Side-chain replacements in a minibinder against an anti-sigma factor antagonist

The target, an anti-sigma factor antagonist from Actinomycetes, or one domain of it: MGLWVGSEVFNGWRVVAVVGELDFDTVPMLATRLEEDVTGGWAVLDLGGVTFMTSAGLALLLEWHRRLAEKGGALRIAAPQAQVLRLFALADVVHVLDVRGTTQEACG

The starting binder, 72 residues in three helices: MSEEEKREFAARMFRDVAPFFRAIRRVVESGEEDLSPEELRKYGILFAALEVYERTGDAEAAAEEYIRMMAQ

Predicted structure:
């Protein structure tokens, strides 16, 4: 099962869109793309195409949340599906991660 | 996706994100969530590695254990 990652700038936000399953085997690919593409302090991670995420994926999200906050910016999470929202609830991070329903809302 | 990058990431998981993994463990061990067999297997691997970290304080050792079990 592969992972696809695309990115573009929209309304001043670096939008990184992810499609597939985000687990320990695929997380390094996303991590590399984030290092390459997210050079400013403001990013949206569009999870609308992510059907399954593990604790490894969550760890990456939390790492980048912290990194951008330290730069005075923000990471926003857009369009997580039900399984991903369940993982966020299990880890008690609903009040940590800035979750928006759509990428358009995340970029507003 | 080098093996070194995977090892470094795994070590950072335990070093930096352990409190969130403990939160997951509390909920999963309560038995209240209806988890798939695949989810339970992956959480079991995570918790075994987390136990190594908790016992030793050694994030590299925990990462090695995590990676070893994931390869099975």
């Amino acid at each position: 099962m592969g992972l696809w990652v695309g990115s573009e700038v929209f309304n001043g936000w670096r939008v990184v869109a992810v499609v597939g399953e985000l687990d320990f085997d695929t997380v390094p690919m996303l991590a590399t793309r984030l290092e390459e593409d997210v050079t400013g302090g403001w990013a949206v991670l569009d999870l609308g195409g992510v059907t399954f995420m593990t604790s490894a994926g969550l760890a990456l999200l939390l790492e980048w949340h912290r990194r951008l906050a330290e730069k005075g910016g923000a990471l926003r999470i857009a369009a997580p599906q039900a399984q991903v929202l369940r993982l966020f609830a299990l880890a008690d991070v609903v009040h940590v991660l800035d979750v928006r329903g759509t990428t358009q809302e995340a970029c507003g | 996706m080098s093996e070194e990058e995977k090892r470094e990431f795994a070590a950072r998981m335990f070093r930096d994100v352990a409190p969130f993994f403990r939160a997951i463990r509390r909920v999963v061990e309560s038995g209240e969530e209806d988890l798939s067999p695949e989810e339970l297997r992956k959480y079991g691997i995570l918790f075994a590695a987390l136990e190594v970290y908790e016992r030793t304080g050694d994030a590299e050792a925990a990462a090695e254990e995590y990676i070893r079990m994931m390869a099975q």

The site was a largely nonpolar surface with several charged residues. The binder's first helix ran from target Phe24, across Ala56, Ala59 and Leu62, to Leu90 and Ala91. Its second helix reached target Phe52, and its third returned to Phe24. All structures and binding effects here were computed, not measured, and may be mistaken. Each trial altered the current lead, the best binder up to that point.

Methionine in place of Glu33 was strongly disfavored by the calculation. This loop glutamate had formed a salt bridge with target Arg86 and rested against target Leu90. The variant could not be placed reliably, perhaps because methionine cannot pair with a charge.

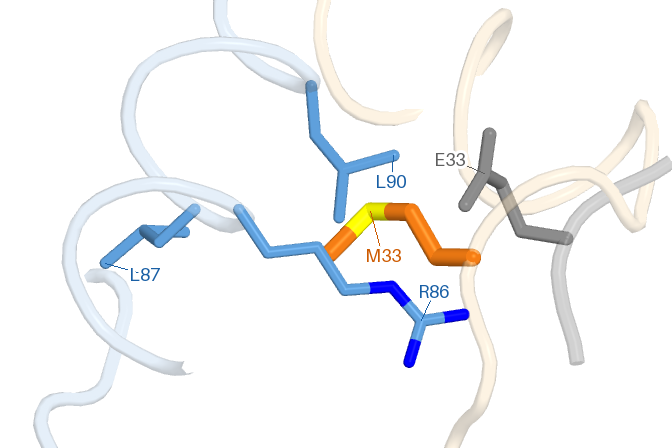
Methionine (orange) in place of Glu33 (gray), overlaid on the earlier pose, with target Arg86, Leu87 and Leu90 (blue). The close-ups each come from a single predicted structure, whose polar contacts are dashed; the text counts only contacts that most of the models share.

With aspartate in place of Leu35, predicted affinity fell. The leucine, in the same loop, had only grazed target Arg86, and the variant's position was uncertain, so the contacts did not explain the loss.

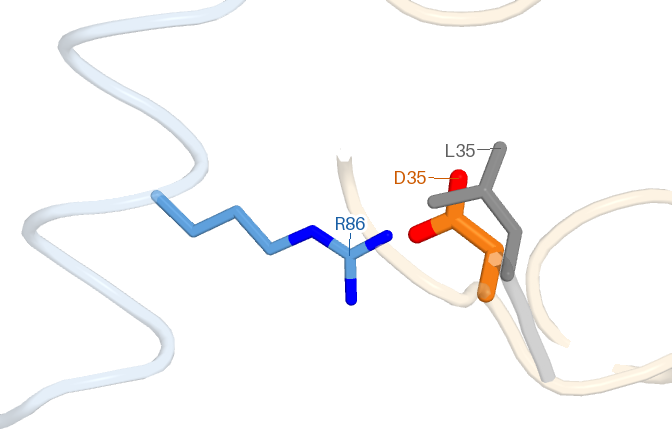
Aspartate in place of Leu35, overlaid on the earlier pose beside target Arg86.

Tryptophan in place of Ala10, together with valine in place of Phe20, lowered predicted affinity sharply. In the first helix, the alanine had touched target Phe24, and the phenylalanine target Leu62 and Val93. No dependable complex emerged. Crowding at one position or a cavity at the other could have been responsible.

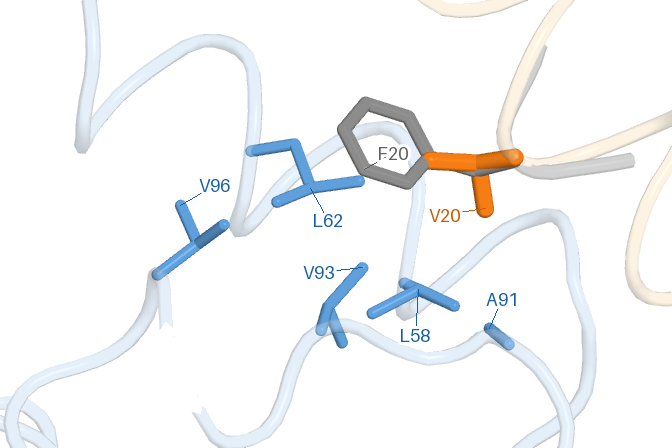
Valine in place of Phe20, with target Leu62, Ala91, Val93 and Val96.

Valine in place of Glu33 was predicted to be deleterious, though less so than methionine. The binding mode was again unresolved, and both results suggested that the starting design benefited from an acid facing target Arg86.

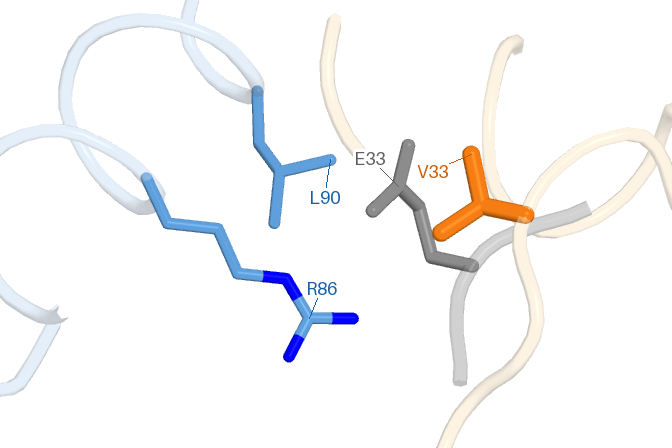
Valine in place of Glu33, with target Arg86 and Leu90.

Leucine in place of Met13 and arginine in place of Val17 together gave much lower predicted affinity. Both original first-helix residues had lain against target Ala59, the methionine also reaching target Phe24 and Ala56. Burying a charge there may have been costly, but the variant had no trustworthy pose and the two effects could not be separated.

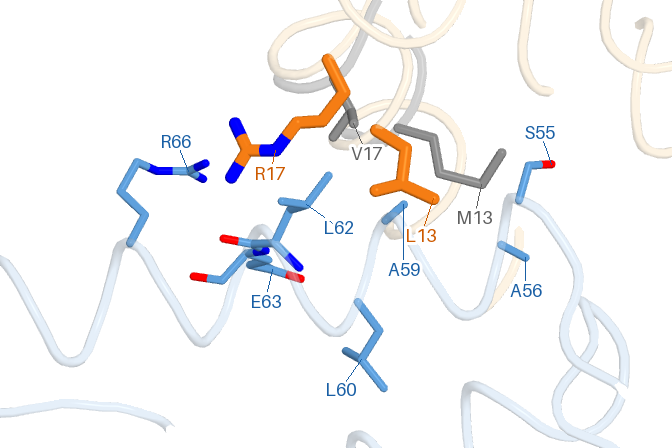
Leucine in place of Met13 and arginine in place of Val17, overlaid on the earlier pose near target Ala56, Ala59 and Glu63.

The calculation strongly disfavored threonine in place of Asp16. The aspartate had tied the first helix to target Arg66 through a salt bridge. Threonine is uncharged and a poor helix former, either of which might explain why no clear binding mode remained.

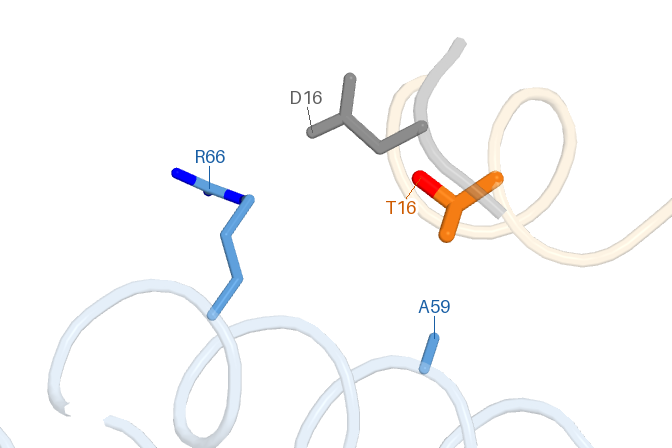
Threonine in place of Asp16, with target Ala59 and Arg66.

With tyrosine in place of both Phe9 and Glu33, predicted affinity fell steeply. Binder Phe9 had nestled among target Phe24, Val27, Ala56 and Leu60, an unpromising setting for a hydroxyl. The variant, which could not be confidently positioned, also lacked the acid facing target Arg86, so the cause remained ambiguous.

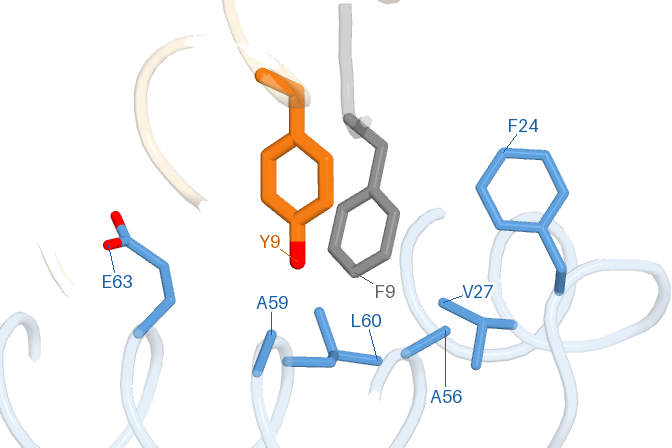
Tyrosine in place of Phe9, with target Phe24, Val27, Ala56 and Leu60.

Phenylalanine in place of Lys42 was strongly favored by the calculation. The second-helix lysine had only brushed target Phe52 and Thr54, whereas the ring packed against both, probably burying surface that a flexible, charged chain had covered poorly. Elsewhere, binder Phe20 reached target Val96, and binder Ile24 gained a hydrogen bond to target Leu90, backbone to backbone. Binder Met13 lost contact with target Phe24, and binder Glu38 came near the like charge of target Glu21. This variant became the current lead.

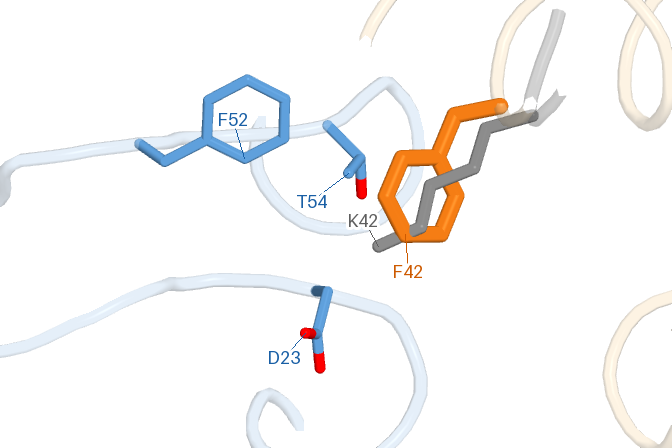
Phenylalanine in place of Lys42, with target Asp23, Phe52 and Thr54.

Glutamine in place of Asp16, combined with methionine in place of Phe20, was predicted to be highly deleterious. The replacements removed both the charge paired with target Arg66 and the ring seated among target Leu62, Ala91, Val93 and Val96. Either loss might have accounted for the poorly defined complex.

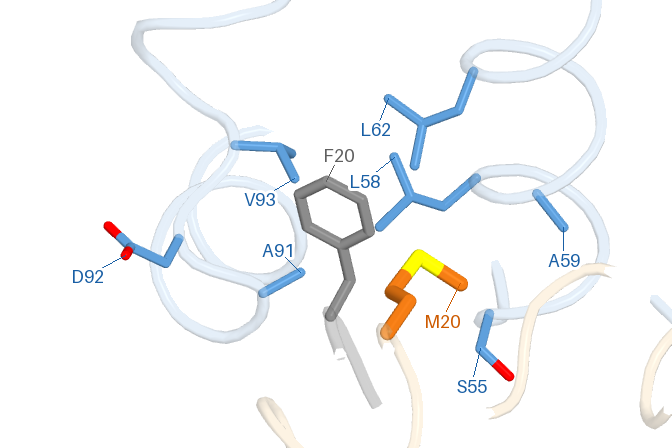
Methionine in place of Phe20, with target Leu62, Ala91 and Val93.

Asparagine in place of Tyr66 gave far lower predicted affinity. The third-helix tyrosine had leaned on target Phe24, a ring that a short polar amide would presumably cover badly. The variant found no definite position.

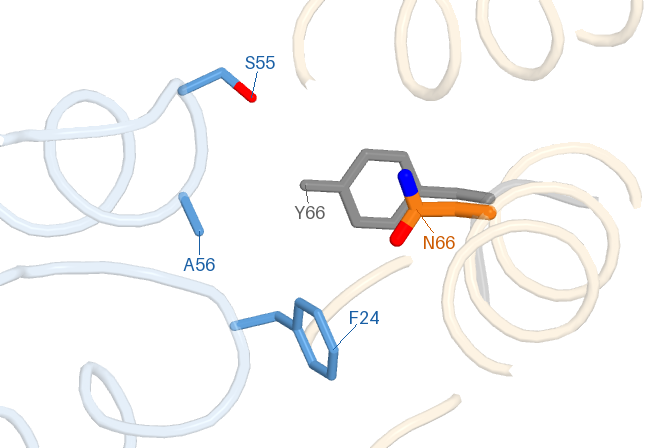
Asparagine in place of Tyr66, with target Phe24, Ser55 and Ala56.

Isoleucine in place of Tyr66 was also strongly disfavored by the calculation, and its placement was uncertain. Nonpolar character alone apparently could not substitute for the tyrosine beside target Phe24.

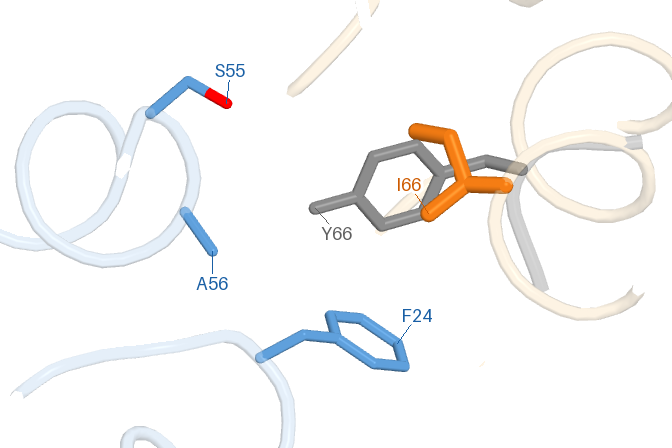
Isoleucine in place of Tyr66, overlaid on the earlier pose near target Phe24, Ser55 and Ala56.

With valine in place of Phe20, this time alone, predicted affinity fell sharply. Valine still touched target Leu62, Ala91 and Val93, but not Val96. Binder Ile24 lost its backbone hydrogen bond, and binder Phe9 and Ala23 parted from target Ala59 and Ala91, respectively. The large ring thus seemed to help seat the whole first helix.

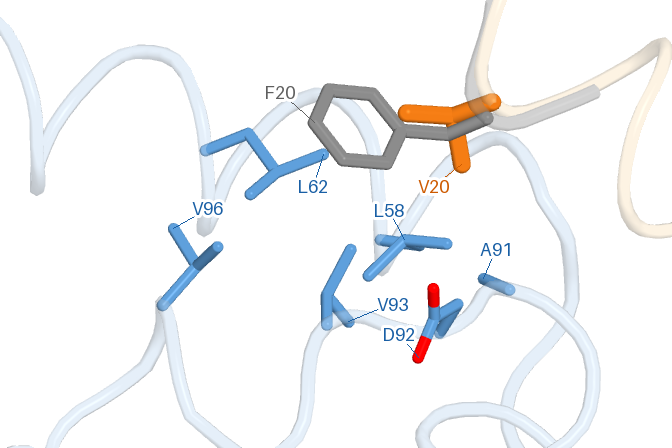
Valine in place of Phe20, with target Leu62, Ala91, Val93 and Val96.

Aspartate in place of Glu39 was predicted to be strongly deleterious. In the current lead, this second-helix glutamate lay against target Phe52 and formed a salt bridge with target Arg86. Aspartate only skimmed these residues and target Gln83, while binder Lys6 and Phe9 lost their respective contacts with target Pro28 and Ala59. The charge was conserved, but the side chain was apparently one methylene too short.

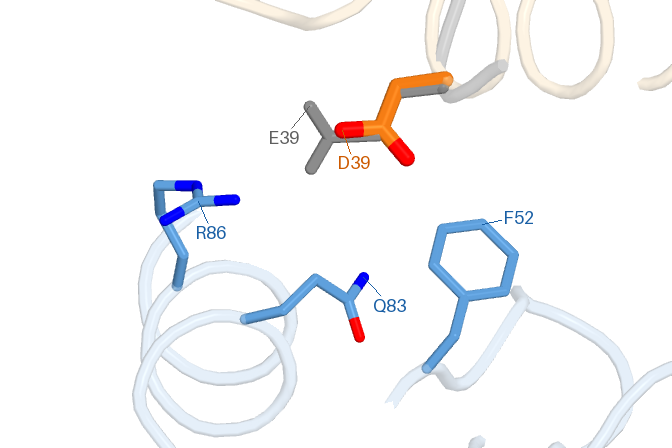
Aspartate in place of Glu39, with target Phe52, Gln83 and Arg86.

Leucine in place of Tyr43 lowered predicted affinity greatly. From the second helix, the tyrosine had covered target Leu87 and Leu90. The smaller leucine may have been unable to span them, although no reliable pose was available to show this.

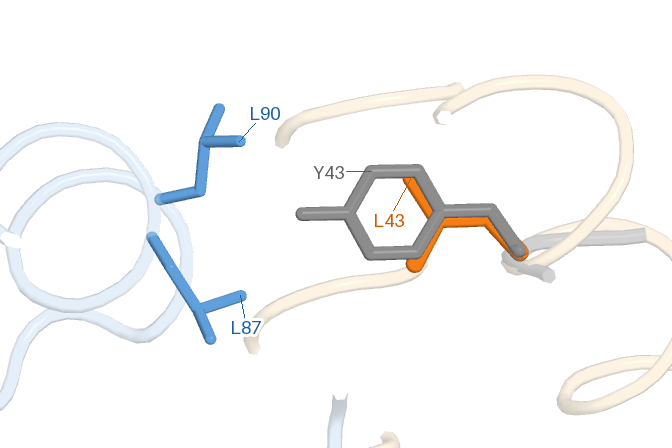
Leucine in place of Tyr43, with target Leu87 and Leu90.

With valine in place of Tyr66, predicted affinity was far lower and the complex ill defined. Like asparagine and isoleucine, valine lacks a broad aromatic face, the likely requirement opposite target Phe24.

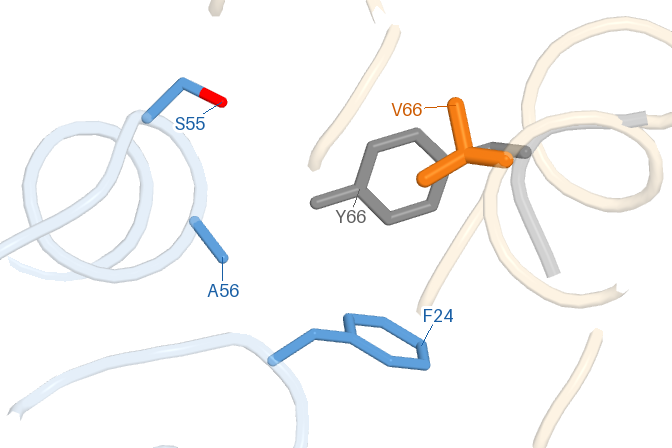
Valine in place of Tyr66, overlaid on the earlier pose near target Phe24, Ser55 and Ala56.

With arginine in place of Glu38, predicted affinity rose. The second-helix glutamate had sat close to target Glu21, acid beside acid. Arginine formed a salt bridge with that residue and kept the packing against target Phe52, plausibly turning repulsion into attraction. The variant, carrying Arg38 and Phe42, became the current lead.

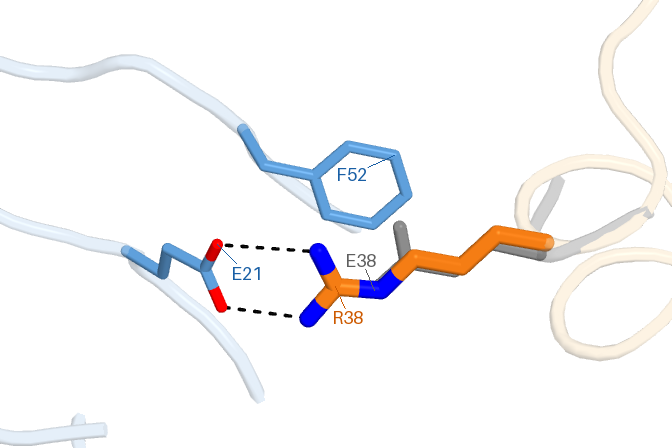
Arginine in place of Glu38, with target Glu21 and Phe52.

Arginine in place of Met69 was predicted to be roughly neutral. Neither side chain made lasting contact with the target from this third-helix position, and the replacement was not kept.

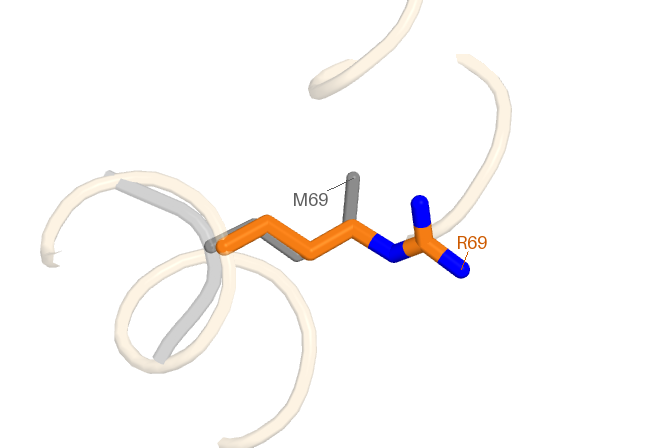
Arginine in place of Met69, with no target residue near enough to draw.

Phenylalanine in place of Val17, together with arginine in place of Ala61, was predicted to be beneficial. Valine had touched only target Ala59, whereas the ring also reached target Leu62 and Glu63, although binder Phe20 lost contact with target Val96. Position 61, in the third helix, had no persistent target contact before or after. The wider packing was therefore the likelier cause, but neither replacement was tried alone. Both were kept.

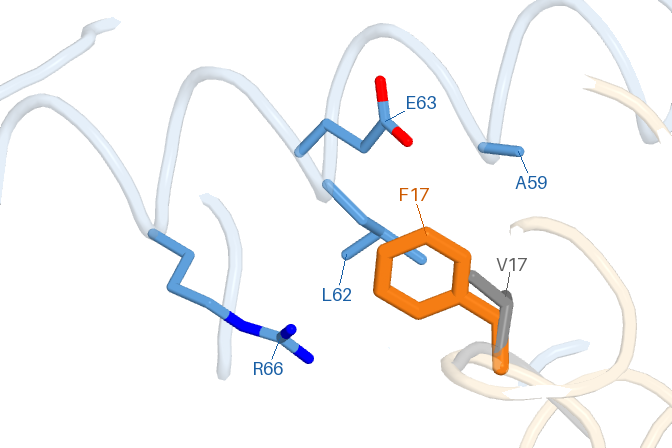
Phenylalanine in place of Val17, with target Ala59, Leu62, Glu63 and Arg66.

The best design overall carried Phe17, Arg38, Phe42 and Arg61. Its interface was modelled with confidence, and its predicted affinity was far higher than that of the starting binder.

Its sequence: MSEEEKREFAARMFRDFAPFFRAIRRVVESGEEDLSPRELRFYGILFAALEVYERTGDAERAAEEYIRMMAQ

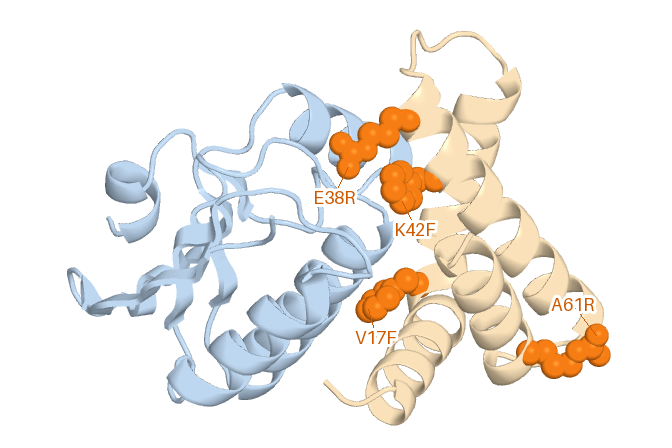
The final complex, with the target pale blue, the binder pale orange and the replaced side chains as orange spheres.

Against this target, the predictions favored aromatic side chains on the nonpolar surface: binder Phe42 on target Phe52 and Thr54, Phe20 on target Leu62 and Val93, Tyr43 on target Leu87 and Leu90, and Tyr66 on target Phe24. Binder Phe9 and Phe17 fitted the same pattern around target Ala59, though those positions were changed only in paired trials.

They also favored complementary charges of sufficient reach: binder Arg38 for target Glu21, Asp16 for target Arg66, and Glu39 for target Arg86. The binder's loop residues Glu33 and Leu35 were better retained, although Glu33 no longer formed its salt bridge in the final model. The changes to avoid, by these predictions, were exchanging interface rings for nonaromatic side chains, neutralizing or shortening paired acids, and placing an acid beside target Glu21.